Side-chain changes in an antibody against the anti-sigma F factor antagonist

Target, the anti-sigma F factor antagonist from Bacillota: MVITTLINKGVLVVRVDGELDMHVTDDFRNTLDKCMDNTGIKEVILNLQRVEFIDSSGIGAILGRYKKIHFMGGSLCIVGIQPVVMRIFELSGLFKIIKTYPTETDAFTCL

Starting antibody Fv: VH: QVQLVQSGAEVKKPGASVKVSCKASGYTFALHPMHWVRQAPGQGLEWMGYIFAYLDLEKYNEKFRGKATMTSDTSASTAYMELSSLRSDDTAVYYCARTMFGSKYLDYWGQGTTVTVSS VL: DIVMTQSPSTLSASVGDRVTITCKASQDVRRLLAWYQQKPGKAPKLLISDANTLQSGVPSRFSGSGSGTEFTLTISSLQPDDFATYFCQQSRSNTWTFGQGTKLEIK

This is the structural model for those sequences.
Amino acid sequence: MVITTLINKGVLVVRVDGELDMHVTDDFRNTLDKCMDNTGIKEVILNLQRVEFIDSSGIGAILGRYKKIHFMGGSLCIVGIQPVVMRIFELSGLFKIIKTYPTETDAFTCL
Amino acid sequence: QVQLVQSGAEVKKPGASVKVSCKASGYTFALHPMHWVRQAPGQGLEWMGYIFAYLDLEKYNEKFRGKATMTSDTSASTAYMELSSLRSDDTAVYYCARTMFGSKYLDYWGQGTTVTVSS
Amino acid sequence: DIVMTQSPSTLSASVGDRVTITCKASQDVRRLLAWYQQKPGKAPKLLISDANTLQSGVPSRFSGSGSGTEFTLTISSLQPDDFATYFCQQSRSNTWTFGQGTKLEIK
Repeated sequence: MVITTLINKGVLVVRVDGELDMHVTDDFRNTLDKCMDNTGIKEVILNLQRVEFIDSSGIGAILGRYKKIHFMGGSLCIVGIQPVVMRIFELSGLFKIIKTYPTETDAFTCL
Repeated sequence: QVQLVQSGAEVKKPGASVKVSCKASGYTFALHPMHWVRQAPGQGLEWMGYIFAYLDLEKYNEKFRGKATMTSDTSASTAYMELSSLRSDDTAVYYCARTMFGSKYLDYWGQGTTVTVSS
Repeated sequence: DIVMTQSPSTLSASVGDRVTITCKASQDVRRLLAWYQQKPGKAPKLLISDANTLQSGVPSRFSGSGSGTEFTLTISSLQPDDFATYFCQQSRSNTWTFGQGTKLEIK
């Protein structure tokens, strides 16, 4: 799993490439937390366009970060959820509390 | 249709406590943060904080930490706010209001509960 | 906390008038601003979210504009039902804050 981060218009964009599973959830959490701490930014776009596998641990990591960001008064949205992983997002109930968009451009338009 | 129905008006003496309820209907209670907002007589609106039952999360405006305690009963779709050690300047109308999905705006409000603190 | 300052505090106007209410934030709130209407004895009602998004069921004579630190609410042709107090509210910061309100009265 490779994580690329960047700042665009005061928003932290987090791009994940690879599998988001139990083997990488600690690294995912730590990377995101470090970026928010270092930048002071609490508005986050999570881009999963290059993620073709995610398990319940990965979903839990996303929910845990959403909870933290929400408590900080920030926002988290998700872009680029692939059809192959769509079902686990549906079953988790994530779509009932977290907004999603097809692309980063769509997410910025709605910010 | 979304409705928020609050408990009735309360008259209390200084030093007492009061617990205001807010019963929600027409939506899934746990999926929308429930906020509390106060309005003292002739004054503007003041945000007190929220409870987000789905995340087991509470957030207080620091001004009200120690004064207000927010709880909920998801099985009853009801939010509660308790005010402790009441003083005359706690006299206000207290509103519950829910957050619109995926936003930071209050789209449905309760009718308000008047709390009067008099000696 | 981000201080929200509304002007004017009280506005007298007649039916049919065009009315503009201004809200100024002490810090950049981007577009995270809402407008609420409150009639005496009633709960506030959300009119506009995201600075300019009109809520369902709100008459089209209401509009919002602005971003950053300066925002306006406009009523294009005032109706009797519009006499109320109006509040702006920012949700950018950790602590949400409202403006002090603008009371719109019959002239």

The site centred on a target helix bearing Tyr66, Lys67, His70 and Phe71, together with nearby Lys96 and Ile97. Heavy-chain CDR-H2 covered the helix, CDR-H1 and CDR-H3 met Lys96, and light-chain CDR-L1 reached Leu111. Residues are numbered sequentially along each chain, without an antibody numbering scheme.

All structures and binding outcomes described here were computed, not measured. Each variant was built on, and compared with, the best design up to that point, called the reference.

1. Light-chain N94A replaced a CDR-L3 asparagine that grazed target Lys42, Phe71, Met72 and Gly73. The change was predicted to stabilize the complex greatly, and the variant became the reference. Alanine kept those slight contacts, while light-chain Arg92 gained a salt bridge to target Glu43 and heavy-chain Lys59 lost its hydrogen bond to the target Phe71 backbone. A small nonpolar side chain may have let the loop settle more comfortably.

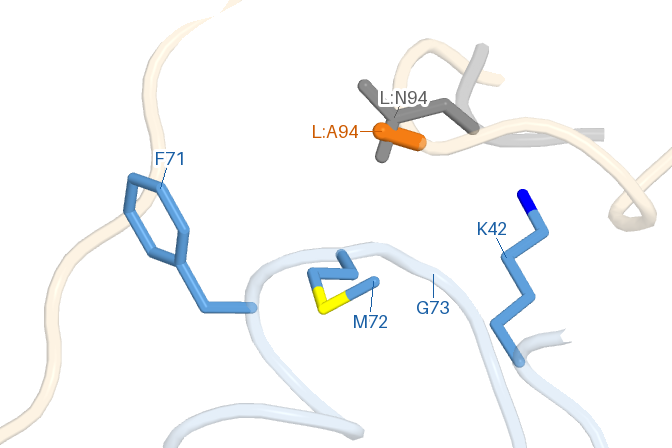
Light-chain N94A, with the old side chain in gray, the new one in orange, and target Lys42, Phe71, Met72 and Gly73 in blue. Only one of the repeated predictions is pictured each time, with dashes for its possible hydrogen bonds; a bond that most other predictions lack is treated as absent in the text.

2. Heavy-chain K59R was paired with light-chain S93T. The lysine had rested on target Phe71, and the serine had brushed target Lys42 and Gly73. The variant was inferior by the score and was dropped. Both new residues kept those contacts, and heavy-chain Phe101 reached target Phe95. However, target Glu43 switched its salt bridge from light-chain Arg92 to heavy-chain Lys104, possibly a poorer arrangement.

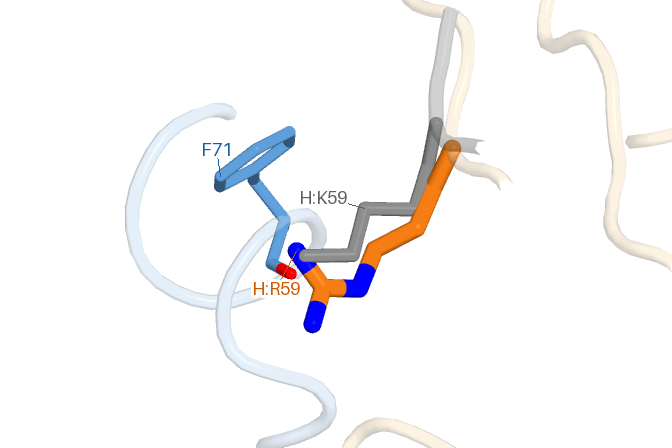
Heavy-chain K59R beside target Phe71.

3. Heavy-chain Y54I came with light-chain R31F and R92K. The tyrosine had lain against target Ile97 and hydrogen-bonded to the Ser92 backbone. Light-chain Arg31 had grazed target Leu111, while Arg92 had engaged target Lys42 and Glu43. The combination was predicted to destabilize the complex severely and was discarded. Ile54 scarcely reached Ile97, Phe31 had no steady partner, and Lys92 kept the backbone hydrogen bond to Lys42 but lost the Glu43 salt bridge. Heavy-chain Phe52 and Leu57 also lost packing on target Ile97 and His70, respectively, so the cost was probably spread over both chains.

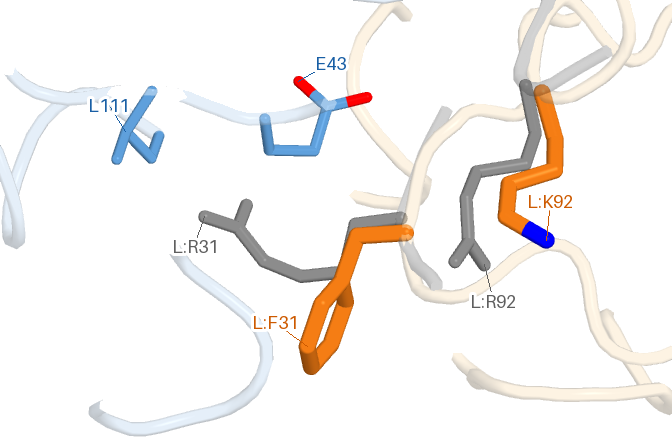
Light-chain R92K and R31F with target Glu43 and Leu111.

4. Heavy-chain L31A shortened a residue lying against target Lys96, and light-chain L32F enlarged one with no steady contact. The variant was about level by the score, so the reference stayed. Ala31 still met Lys96, suggesting that leucine's bulk was unnecessary. Phe32 leaned on target Glu43 without an overall gain.

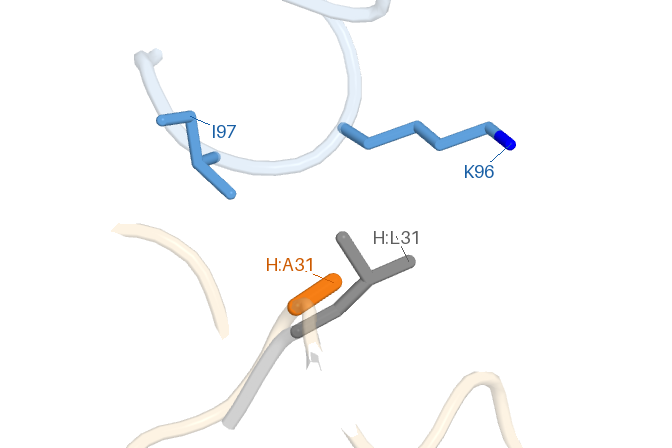
Heavy-chain L31A near target Lys96 and Ile97.

5. Heavy-chain T28D and Y54F altered a threonine without a steady partner and the tyrosine that contacted target Ser92 and Ile97. Predicted stability was essentially unchanged, and neither change was kept. Asp28 found no lasting contact, while Phe54 stayed on Ile97 without the Ser92 hydrogen bond. The ring therefore seemed to matter more than its hydroxyl.

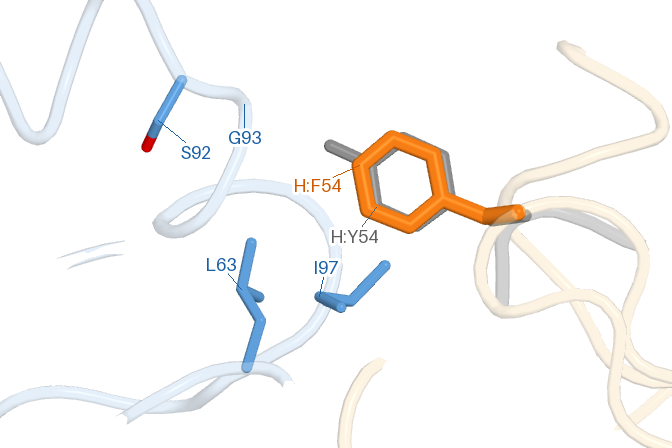
Heavy-chain Y54F among target Leu63, Ser92, Gly93 and Ile97.

6. Light-chain S91G and A94S changed two CDR-L3 residues that lightly touched target Gly73, the alanine also skimming target Lys42, Phe71 and Met72. This pair was inferior by the score and was set aside. Gly91 lost its contact, whereas Ser94 kept alanine's neighbours. Heavy-chain Lys104 gained a hydrogen bond to the target Gly74 backbone, but heavy-chain Phe52 lost its packing on target Tyr66. Polarity at position 94 may have been unfavorable, although the two changes were not separated.

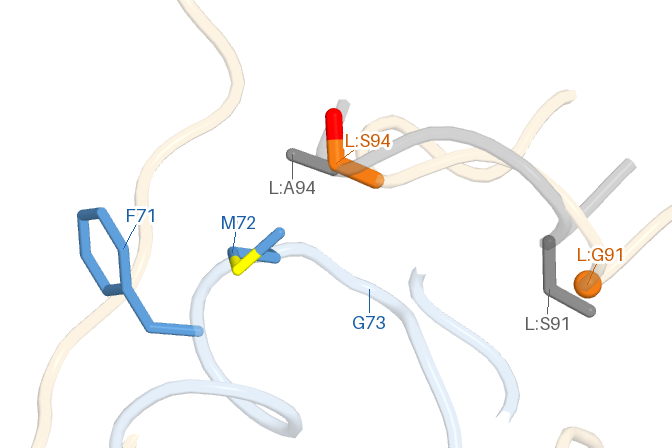
Light-chain A94S and S91G with target Phe71, Met72 and Gly73.

7. Heavy-chain T28D and L31A were combined in CDR-H1, where the threonine had no steady contact and the leucine met target Lys96. Together they were predicted to stabilize the complex, and both entered the reference. Asp28 now formed a salt bridge with Lys96, while Ala31 remained against it. Each change had appeared in a neutral variant, so perhaps trimming the leucine gave the carboxylate access to the lysine.

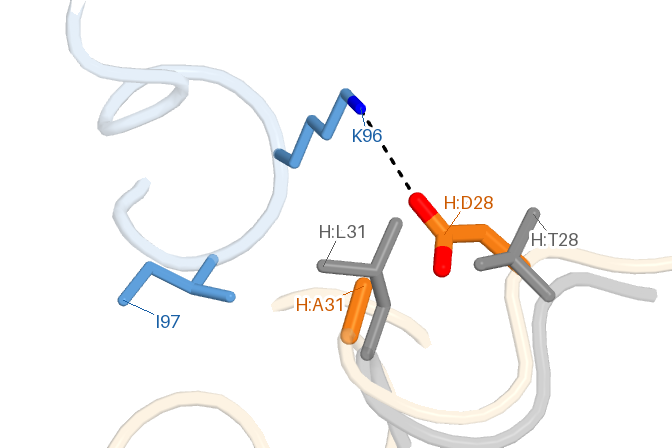
Heavy-chain L31A and T28D beside target Lys96 and Ile97.

8. Heavy-chain L57Y replaced a leucine nestled against target Lys67, His70 and Phe71. The variant was far inferior by the score and was rejected. Its binding arrangement was too uncertain for new contacts to be read. Tyrosine may simply have been too bulky for this spot on the helix.

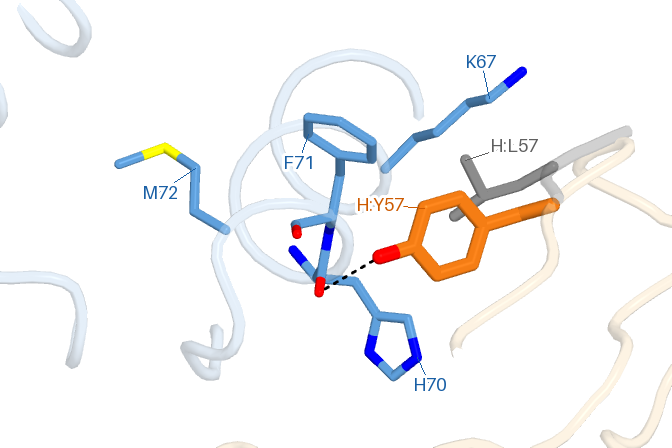
Heavy-chain L57Y with target Lys67, His70, Phe71 and Met72.

9. Heavy-chain D28E and Y54N accompanied light-chain R30N. In the reference, the aspartate paired with target Lys96, the tyrosine contacted target Ser92, Gly93 and Ile97, and the arginine formed a salt bridge with target Glu43. These changes were predicted to destabilize the complex greatly, and none was retained. The antibody could not be placed reliably. Removing both an aromatic ring and a paired charge was a plausible cause, but no single change could be blamed.

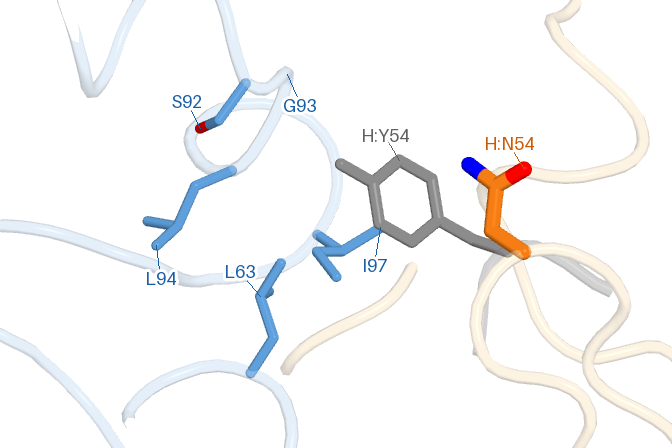
Heavy-chain Y54N, laid onto the earlier design's pose, with target Leu63, Ser92, Gly93, Leu94 and Ile97.

10. Heavy-chain Y54F and T99Q were joined by light-chain S91G. The tyrosine had contacted target Ser92, Gly93 and Ile97, the threonine had no steady partner, and the serine had grazed target Gly73. The variant was superior by the score and became the reference. Phe54 gave up the Ser92 hydrogen bond but added target Leu63 to its packing, Gln99 brushed target His70, and Gly91 stayed lightly on Gly73. A better hydrophobic fit may have helped, though the neutral variant 5 argued against crediting Y54F alone.

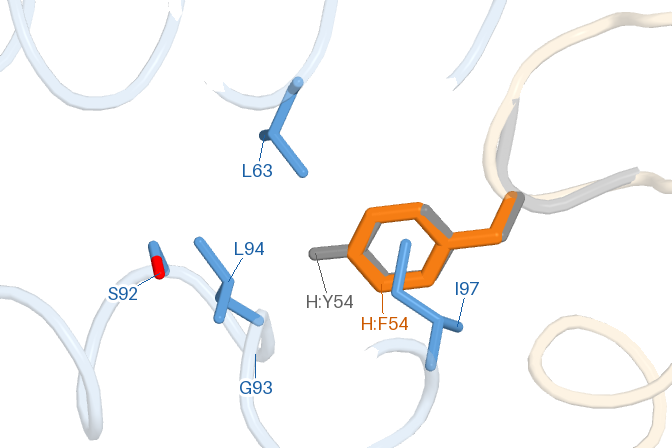
Heavy-chain Y54F among target Leu63, Ser92, Gly93, Leu94 and Ile97.

11. Heavy-chain A53V, E58T and Y105S changed residues with no steady target contact, apart from the glutamate's slight touch on Phe71. The result was comparable by the score, and the reference stood. Thr58 kept that touch, and Val53 and Ser105 found no partners. Heavy-chain Ala31 and Phe52 lost packing on target Lys96 and Tyr66, respectively, and the contacts did not explain why this carried no evident cost.

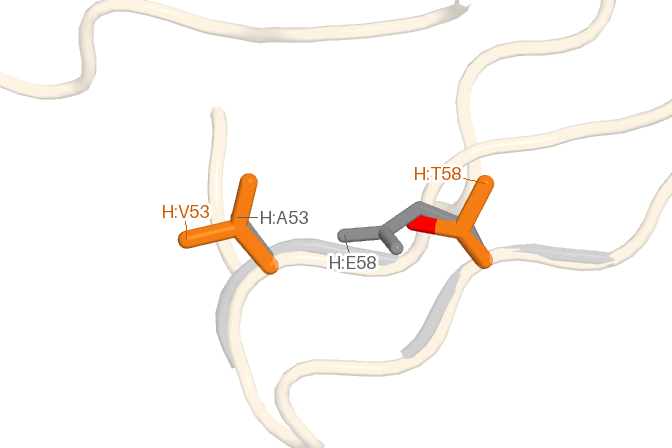
Heavy-chain E58T and A53V, with no target residue close enough to be drawn.

12. Heavy-chain E58I alone replaced the same glutamate at the edge of target Phe71. It was predicted to leave stability about the same and was not adopted. Isoleucine likewise only skimmed Phe71, suggesting that this position was too peripheral for its charge to matter much.

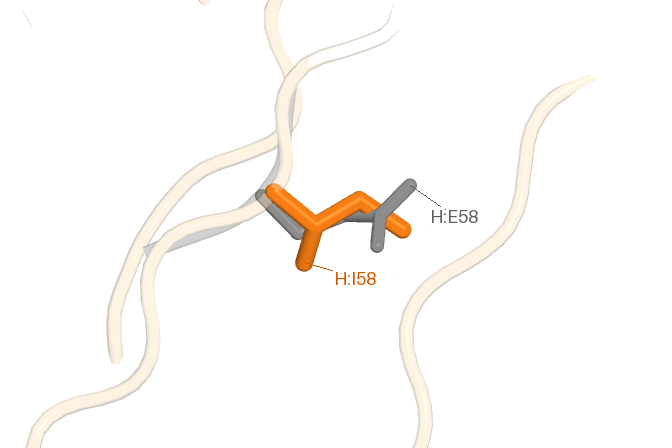
Heavy-chain E58I, with no target residue near enough to appear.

13. Heavy-chain L57E and G102Y replaced the leucine on target Lys67, His70 and Phe71 and a glycine that just reached target Lys99. The pair was predicted to destabilize the complex and was dropped. Glu57 still lay against Lys67 and Phe71 and hydrogen-bonded to His70, while Tyr102 rested on Lys99. However, heavy-chain Tyr50 lost its hydrogen bond to the His70 backbone, and heavy-chain Phe54 left target Leu63. A charge in place of leucine may have unsettled CDR-H2, though the added tyrosine could also have contributed.

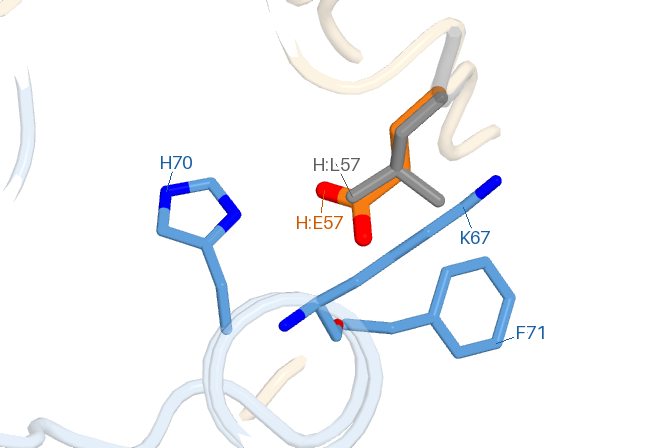
Heavy-chain L57E against target Lys67, His70 and Phe71.

14. Light-chain A94I enlarged the alanine, which by now sat against target Met72. By the score the variant was inferior, so alanine stayed. Isoleucine still met Met72, but heavy-chain Phe54 lost target Leu63, and the heavy-chain Asp56 backbone lost a hydrogen bond to target Lys67. The extra bulk probably shifted the antibody on the site.

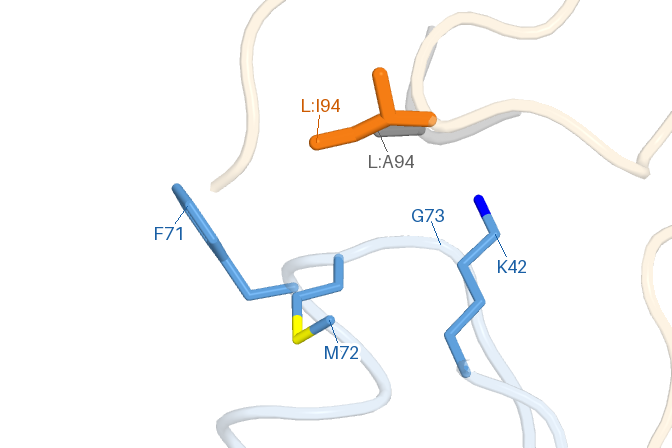
Light-chain A94I with target Lys42, Phe71, Met72 and Gly73.

15. Heavy-chain Y50T replaced a tyrosine that pressed against target His70 and hydrogen-bonded to both its side chain and its backbone. The change was predicted to destabilize the complex severely and was rejected. No dependable binding geometry emerged. Threonine also carries a hydroxyl, but it was probably too short to reproduce those bonds and had no ring to lay against the histidine.

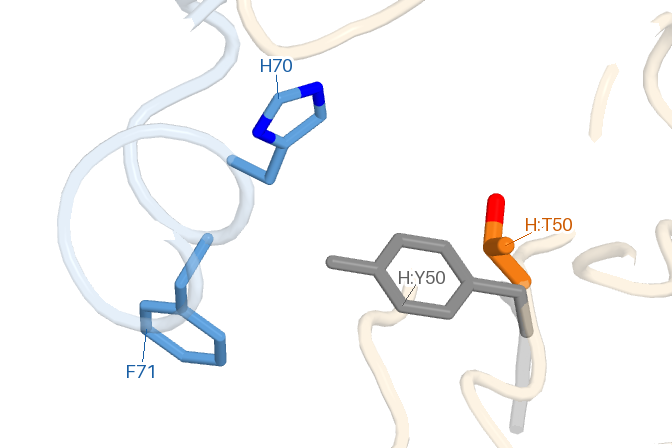
Heavy-chain Y50T beside target His70 and Phe71.

The best design overall was variant 10, which was far superior to the start by the score and had a confidently predicted interface. It carried heavy-chain T28D, L31A, Y54F and T99Q with light-chain S91G and N94A.

Final sequence: VH: QVQLVQSGAEVKKPGASVKVSCKASGYDFAAHPMHWVRQAPGQGLEWMGYIFAFLDLEKYNEKFRGKATMTSDTSASTAYMELSSLRSDDTAVYYCARQMFGSKYLDYWGQGTTVTVSS VL: DIVMTQSPSTLSASVGDRVTITCKASQDVRRLLAWYQQKPGKAPKLLISDANTLQSGVPSRFSGSGSGTEFTLTISSLQPDDFATYFCQQGRSATWTFGQGTKLEIK

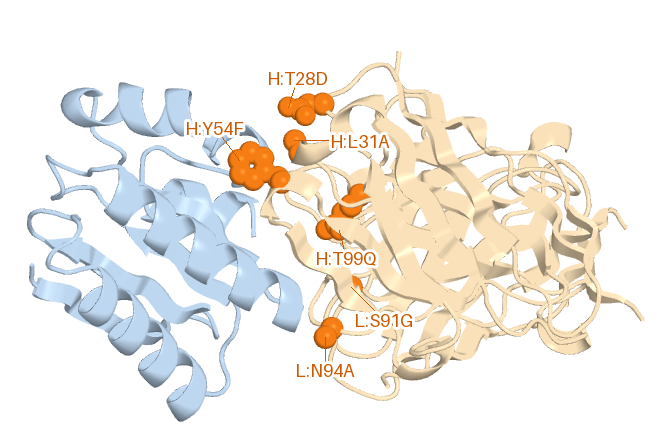
The whole final complex, with the target in pale blue, the antibody in pale orange and the side chains that differ from the start as orange spheres.

Against this target, the predictions favored an aromatic and hydrophobic heavy-chain core. Tyr50 held target His70, while Phe52, Leu55 and Leu57 covered the helix face from Tyr66 to Phe71. An aromatic ring at position 54 met target Ile97, and Phe101 lay along target Lys96 to Lys99.

Around that core they favored complementary charges: heavy-chain Asp28, with a small neighbour at position 31, for target Lys96, and light-chain Arg30 and Arg92 for target Glu43. Light-chain position 94 did best as a small, nonpolar alanine beside target Met72.

The predictions argued most clearly against shortening heavy-chain Tyr50, enlarging heavy-chain Leu57, or placing asparagine or isoleucine at light-chain position 94. A charge at heavy-chain position 57 and loss of the ring at position 54 also looked unfavorable, but that evidence came only from combined changes.